Biochemist: The target is a carrier domain-containing protein from Actinomycetes: MPDVMSELRPLVARVARRPVEDITPDSRFSGLGSWGSLAAMRLLAAIEQTYGVQLDLRTYMKVETVGELAGQLSRHVAAGPDPYLAETPARTPNPR

The starting binder is a nanobody: EVQLVESGGGLVQAGGSLRLSCVASGIDSELIASAWYRQPPGNERDWVATILNSRQRYADSVKGRFTVSRDNAKNTLYLQMNSLEPEDTATYYCWDVLDNIWGQGTLVTVSS

Predicted complex (target, then binder):
């Protein structure tokens, strides 16, 4: 299985509208140019949908680098899904 | 702008199989994180499957029967549905997770 960092890079690149090559573990979200609250929330939604997890919003919003986020997410993946969340459907946005 | 178009739905007998396709087109149409949802008649949309790279997740009701996959060269998302049951009857939608774009849906009817 690819590691979490390799999965995060294309997600972050797409949300930041940057080439994937610009995204490294040391990349700071504040340094990506187009990163704001909307971008952060879009990435959070994609992470929660993809991994079937719910991240603590306060902790997520305080993360400074892509590598730190990968570390936070790796702990969720390594610990396995929360039994109470493992059967929860992914968030369903309203159509349009 | 990305457009998603589903196809492959139809009428099939219980126990049968169908493969749905979702073609993404438009500027910046690369699918990175994608999902399938379904809406049974008279009900809300239910999550079916999600794919990111090689990571796949499935709703419990379809595990072992459905497989999501992606062909990056064709920018196409697939849902292989095997051992279909009448409860799988629904309109199936693909979803671009990052851009929050939905397709128009393709109807699958499973008869007993």
């Amino acid at each position: 299985m690819p590691d979490v960092m390799s999965e995060l890079r294309p997600l972050v690149a797409r949300v930041a509208r940057r080439p994937v090559e610009d995204i490294t573990p040391d990349s700071r979200f504040s340094g990506l140019g187009s990163w704001g609250s909307l971008a952060a929330m879009r990435l959070l939604a994609a992470i929660e949908q993809t991994y079937g997890v719910q991240l603590d919003l306060r902790t997520y919003m305080k993360v400074e680098t892509v590598g730190e986020l990968a570390g936070q997410l790796s702990r969720h993946v390594a610990a396995g899904p929360d039994p109470y969340l493992a059967e929860t459907p992914a968030r369903t946005p309203n159509p349009r | 702008e990305v457009q998603l178009v589903e196809s492959g739905g139809g009428l099939v007998q219980a126990g049968g199989s169908l493969r749905l396709s979702c073609v993404a087109s438009g500027i910046d149409s690369e699918l990175i994180a994608s999902a399938w949802y379904r809406q049974p008649p008279g009900n809300e949309r239910d999550w079916v499957a999600t794919i990111l790279n090689s990571r796949q997740r499935y709703a419990d009701s379809v595990k072992g029967r459905f497989t999501v996959s992606r062909d990056n060269a064709k920018n196409t998302l697939y849902l292989q549905m095997n051992s279909l049951e009448p409860e799988d009857t629904a309109t199936y939608y693909c979803w671009d997770v990052l851009d929050n774009i939905w397709g128009q849906g393709t109807l699958v009817t499973v008869s007993s």

Where do they meet?

Structural biologist: Mainly on the target's helices, around Glu7 to Arg14 and Arg42 to Tyr51. The binder's CDR loops cover a largely nonpolar patch formed by target Leu11, Ala46 and Thr50, bordered by charged Glu7, Arg14 and Arg42. Its framework meets the target's tail around Pro89 to Pro95. Numbering is sequential along each chain, without an antibody scheme. All structures, and every verdict on binding, are computed rather than measured.

Biochemist: What does the binder mutation pair Asp28Tyr/Ile32Leu do in the first round?

Structural biologist: It ranks better and becomes the parent sequence, the best design so far, on which further mutations are made. In CDR1, Leu32 rests against target Pro10, Leu11 and Arg14, as isoleucine did. Asp28 had a backbone hydrogen bond with target Arg14, whereas Tyr28 finds no lasting partner, and binder Trp95 loses contact with target Pro93. Leucine's different branching may fit the helix better, but the contacts don't explain the gain, and neither mutation is tested alone.

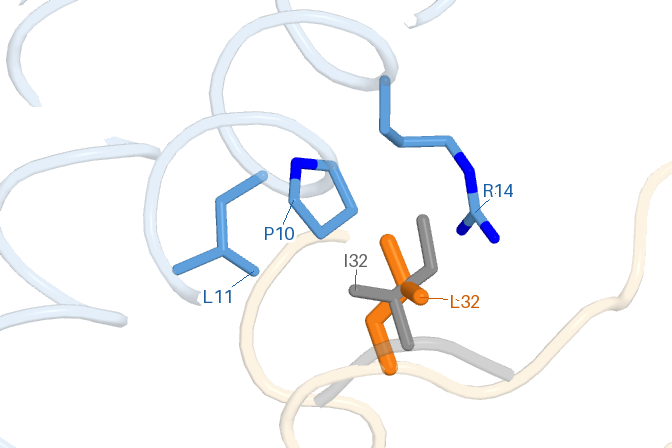
Ile32Leu beside target Pro10, Leu11 and Arg14, with the old side chain gray, the new one orange and target residues blue. Throughout, dashed lines are the polar contacts of just the one model drawn; the description keeps to bonds found in a majority of the models.

Biochemist: What about Asn100Asp, in CDR3?

Structural biologist: It is predicted to be tolerated, ranking about the same, so the parent sequence stays. Asn100 lay against target Pro93, while aspartate makes no consistent contact. Binder Val97 gains contact with target Ala45, but binder Leu98 and Asp99 lose their hydrogen bond and salt bridge to target Arg42. These shifts may offset each other or simply matter little.

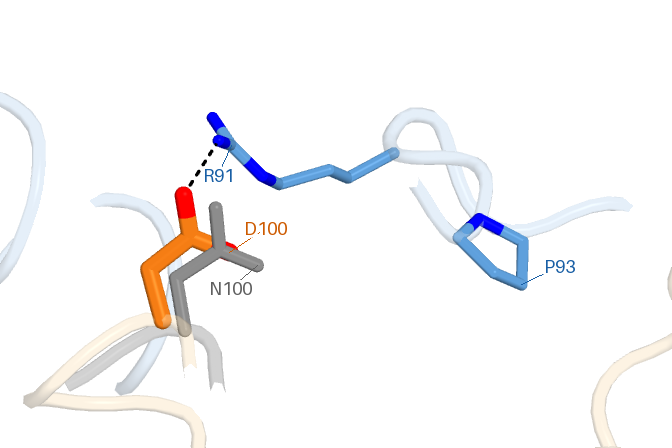
Asn100Asp with target Arg91 and Pro93.

Biochemist: And Arg55Lys, in CDR2?

Structural biologist: Computed binding goes down sharply. Arg55 forms a salt bridge with target Glu7 and lies along target Thr50 and Tyr51. The lysine variant cannot be placed reliably, so its contacts are unknown. Since lysine keeps the charge, the site probably depends on arginine's reach or its broad, flat guanidinium group.

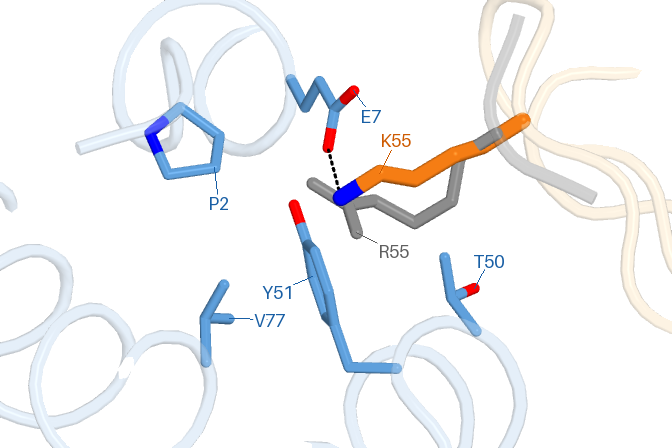
Arg55Lys near target Glu7, Thr50 and Tyr51.

Biochemist: How does Leu98Arg fare?

Structural biologist: It ranks far worse. Leu98, in CDR3, nestles against target Leu11, Arg14 and Ala46, with a backbone hydrogen bond to target Arg42. The variant has no trustworthy bound arrangement. A likely problem is that arginine brings positive charge into a greasy spot already flanked by target arginines.

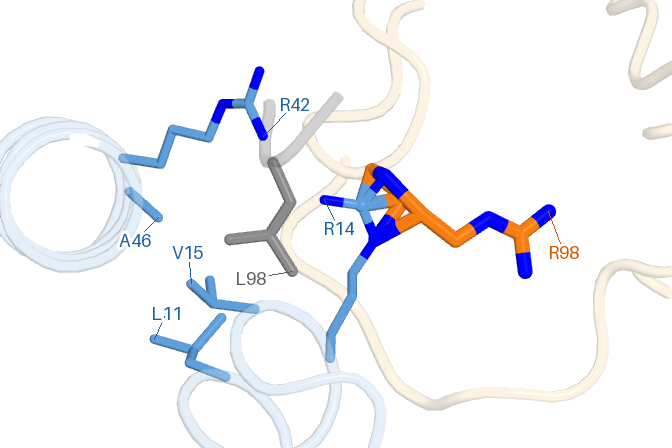
Leu98Arg among target Leu11, Arg14, Val15, Arg42 and Ala46.

Biochemist: What comes of Arg55Gly/Ala59Ser?

Structural biologist: The pair is predicted to be severely damaging. Glycine removes the side chain that reached target Glu7, Thr50 and Tyr51, while binder Ala59 only grazed target Ala86 and Glu87. The new contacts are uncertain. Losing arginine is the likelier cause, given the lysine result, though serine's share is not separated out.

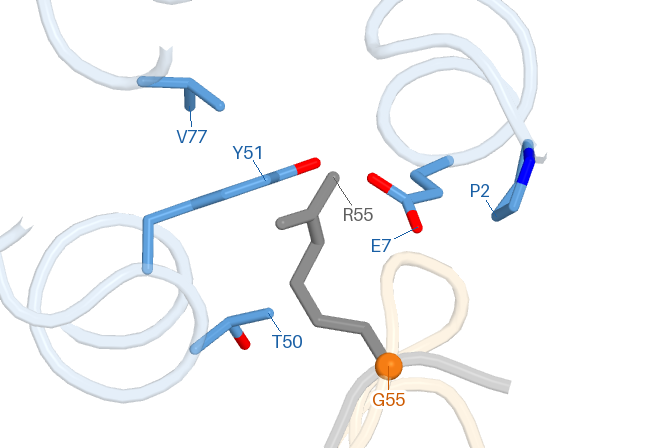
Arg55Gly, laid onto the parent sequence's pose, with target Glu7, Thr50 and Tyr51.

Biochemist: And Asn53Met/Leu98Tyr?

Structural biologist: This ranks far worse than the parent sequence. Asn53, in CDR2, only brushed target Ser6 and Glu7, whereas Leu98 sat on the nonpolar patch. The model cannot settle on a placement for the variant. Tyrosine's ring may be too bulky for leucine's space, but methionine could also contribute.

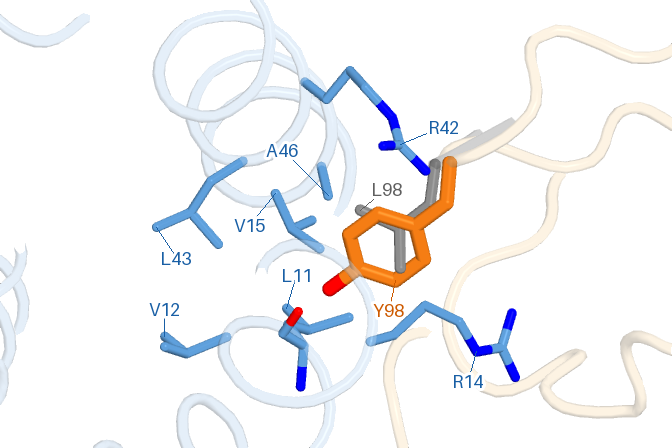
Leu98Tyr, laid onto the parent sequence's pose, with target Leu11, Arg14, Arg42 and Ala46.

Biochemist: What happens with Arg57Ser?

Structural biologist: It is predicted to diminish binding greatly. Arg57, in CDR2, hydrogen-bonds to the backbone of target Gln49 and Thr50 and leans on target Tyr51 and Gly52. That is where a helix ends, and exposed carbonyl oxygens there suit a positive hydrogen-bond donor. Serine is presumably too short to reach them, although no dependable structure shows what it does instead.

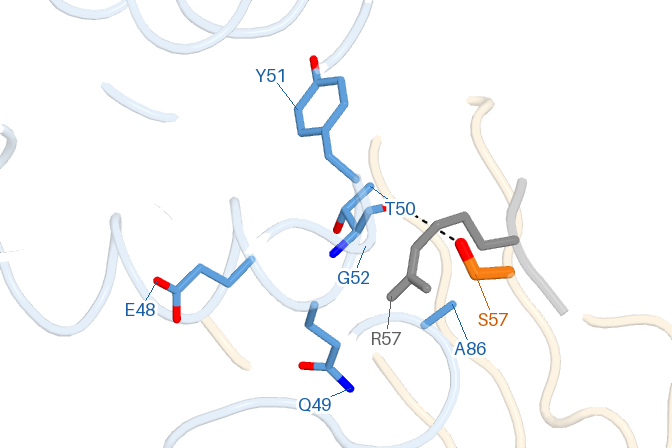
Arg57Ser with target Gln49, Thr50, Tyr51 and Gly52.

Biochemist: How does the round with Leu31Ile/Arg55Met turn out?

Structural biologist: Computed binding goes down. Leu31, in CDR1, had only glancing contact with target Arg14, and the variant's contacts cannot be assigned with confidence. Methionine is long and flexible but cannot replace Arg55's salt bridge to target Glu7. That may explain the loss, though isoleucine's effect is unknown.

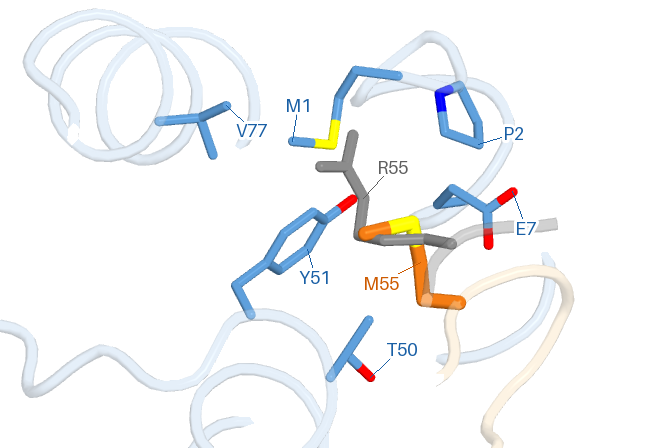
Arg55Met beside target Glu7, Thr50 and Tyr51.

Biochemist: And Arg55Leu/Asp99Ser?

Structural biologist: The combination is computed to be highly unfavorable. It removes charges on both sides of the patch: binder Arg55 paired with target Glu7, and binder Asp99, in CDR3, with target Arg14 and Arg42. Neither replacement can form a salt bridge, and no convincing complex emerges. Either loss, or both, could be responsible.

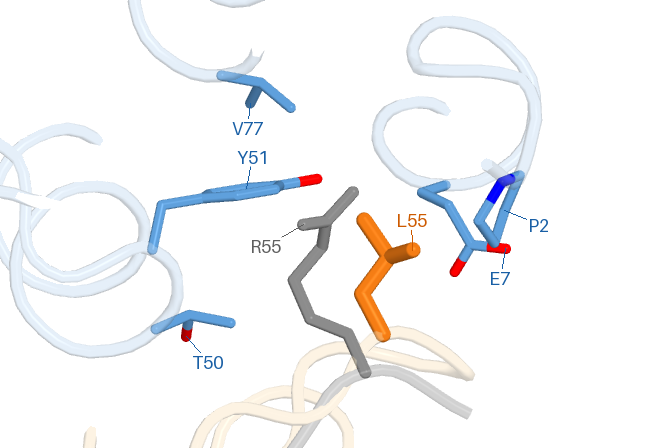
Arg55Leu with target Glu7, Thr50 and Tyr51.

Biochemist: What does Glu30Asp do?

Structural biologist: It ranks worse. Glu30, in CDR1, has a backbone hydrogen bond with target Arg14, and the shorter aspartate forms a salt bridge with that residue instead. This looks like a reasonable trade, so the contacts don't explain the decline. A new salt bridge does not guarantee better predicted binding.

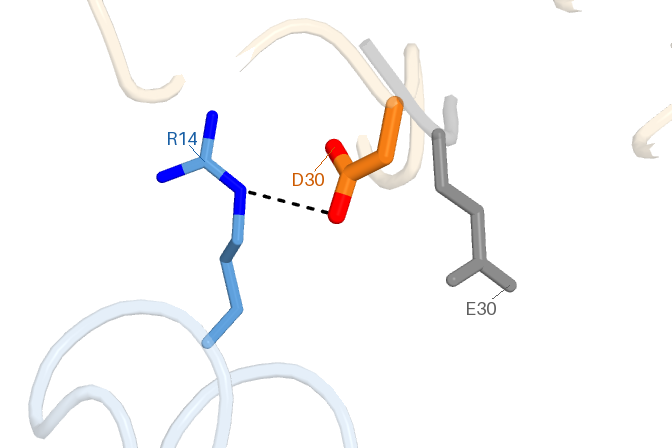
Glu30Asp beside target Arg14.

Biochemist: What about Arg57Ser/Asp99Thr?

Structural biologist: Computed binding falls steeply. The mutations remove the arginine that held the target backbone at Gln49 and Thr50, and the carboxylate facing target Arg14 and Arg42. Where the replacements sit is unclear. Arg57Ser alone already causes a large drop, so this round says little about threonine.

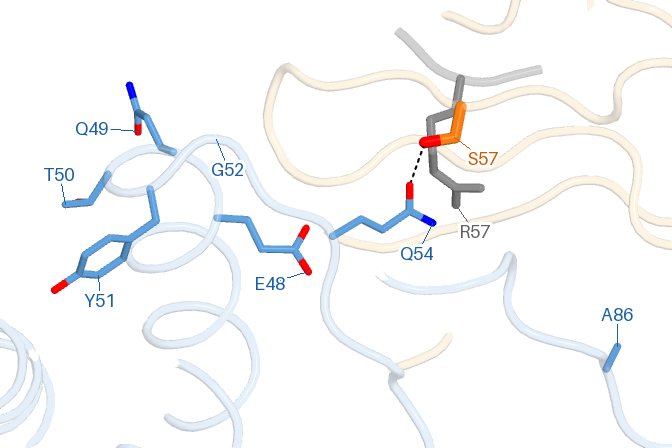
Arg57Ser near target Gln49, Thr50, Tyr51 and Gly52.

Biochemist: And Glu30Asp/Ala35Asp?

Structural biologist: The pair ranks far worse. In the parent sequence, Glu30 bonds to target Arg14 and Ala35, at the end of CDR1, just skims target Gln49. The variant gives no reliable geometry. Because Glu30Asp alone costs less, Ala35Asp probably adds damage, perhaps by putting a charge into a cramped, sheltered position.

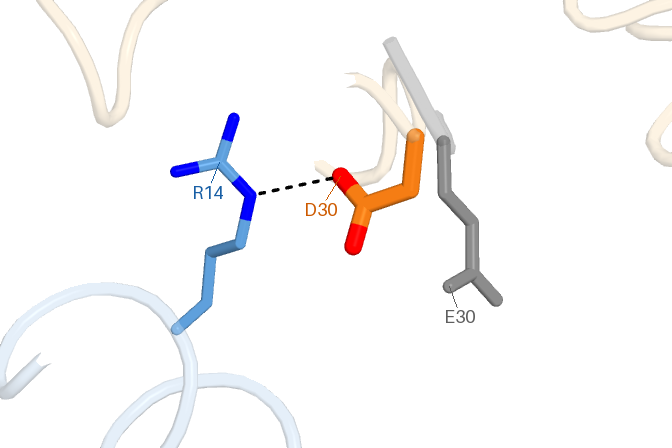
Glu30Asp with target Arg14.

Biochemist: How does Val97Leu fare?

Structural biologist: It is predicted to be very damaging. Val97, in CDR3, sits against target Ala46 and Gln49, and the leucine variant's placement is unresolved. Both residues are hydrophobic, so shape is the likely issue. Leucine reaches farther and may crowd the helix, or it may support the loop less well than the beta-branched valine.

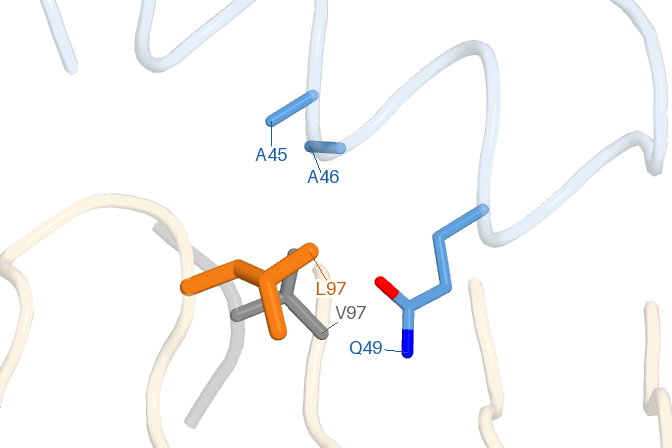
Val97Leu with target Ala45, Ala46 and Gln49.

Biochemist: What happens with Ala33Leu?

Structural biologist: It is predicted to boost binding and joins the parent sequence. Ala33, in CDR1, scarcely reached target Leu11, Ala46 and Thr50, whereas leucine presses against them. It appears to fill spare room over the nonpolar patch, shielding more of it from water. Elsewhere, binder Trp95 regains target Pro93, and binder Val97 gives up target Ala46. As the only mutation in this round, Ala33Leu gets the credit.

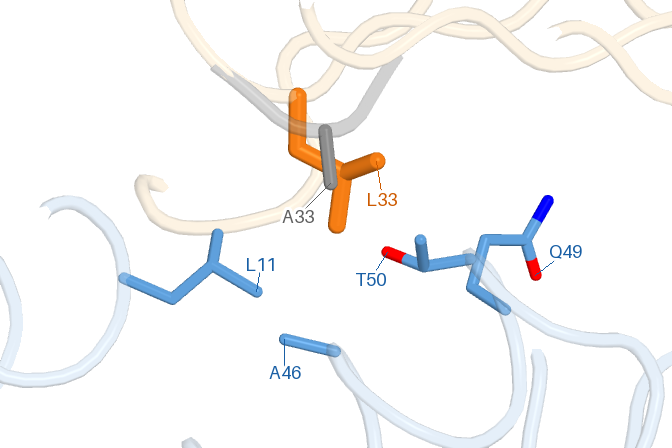
Ala33Leu with target Leu11, Ala46, Gln49 and Thr50.

Biochemist: And Tyr28Gly/Ser54Glu?

Structural biologist: Computed binding goes up, and both mutations are carried forward. Neither tyrosine nor glycine at binder position 28 holds a persistent target contact. Ser54, in CDR2, lightly touched target Pro2, and glutamate has no stable partner. The contacts therefore don't account for the gain. Loop flexibility or overall charge might, and the two mutations cannot be credited separately.

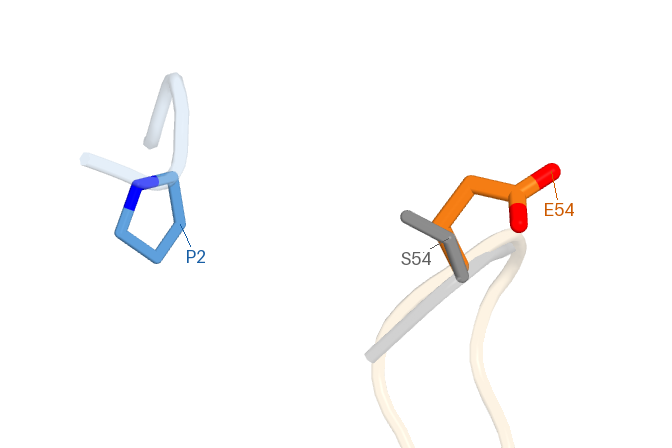
Ser54Glu with target Pro2.

Biochemist: What does Gln56Thr/Asn100Asp do?

Structural biologist: Computed binding is essentially unchanged, and the parent sequence is kept. Binder position 56, in CDR2, makes no sustained target contact with either side chain. Asn100 now only grazes target Pro93 and Arg96, and aspartate engages neither. Both positions seem peripheral, in keeping with the neutral result for Asn100Asp alone.

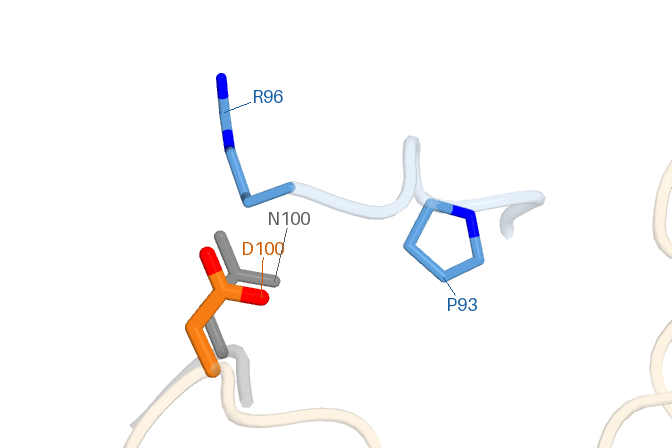
Asn100Asp with target Pro93 and Arg96.

Biochemist: Which design is best overall?

Structural biologist: The one carrying Asp28Gly/Ile32Leu/Ala33Leu/Ser54Glu relative to the start. It ranks far better than the starting nanobody, and its interface is predicted with confidence.

Its sequence is: EVQLVESGGGLVQAGGSLRLSCVASGIGSELLLSAWYRQPPGNERDWVATILNERQRYADSVKGRFTVSRDNAKNTLYLQMNSLEPEDTATYYCWDVLDNIWGQGTLVTVSS

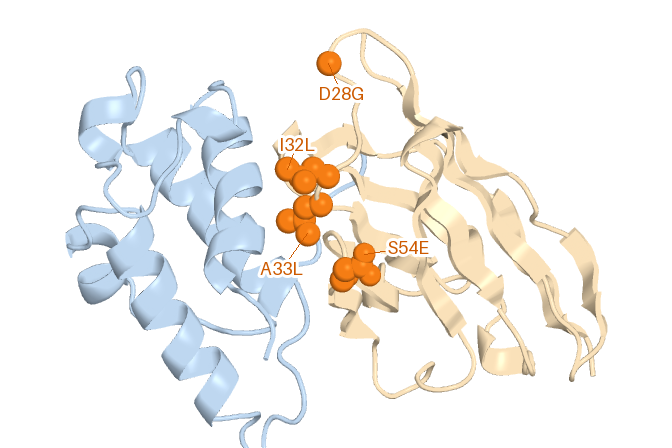
The whole final complex, with the target pale blue, the binder pale orange and side chains that differ from the start as orange spheres.

Biochemist: So what does this target want from a binder?

Structural biologist: The predictions favor a closely fitted aliphatic center. Binder Leu32 covers target Pro10, Leu11 and Arg14, and binder Leu33 covers target Leu11, Ala46, Gln49 and Thr50, with the binder's Val97 and Leu98 alongside. Extra bulk helps at position 33, where alanine hardly reached the surface, but leucine at 97 is strongly disfavored.

Around that center, they favor arginine at binder position 55, for target Glu7, and at 57, for the backbone at the helix end. Every variant replacing either ranks worse, even with lysine at 55. Glutamate is preferred to aspartate at binder position 30. Binder Asp99, which retains its salt bridge to target Arg42, is sensible to keep, although it is never changed alone. The framework's Tyr37, Trp47 and Trp102 meet the target's tail, but their importance is untested.

The predictions also argue against arginine at binder position 98 and, less directly, against tyrosine there or aspartate at 35. The room for variation seems to lie at binder positions 28, 54, 56 and 100, on the margins of the modelled interface.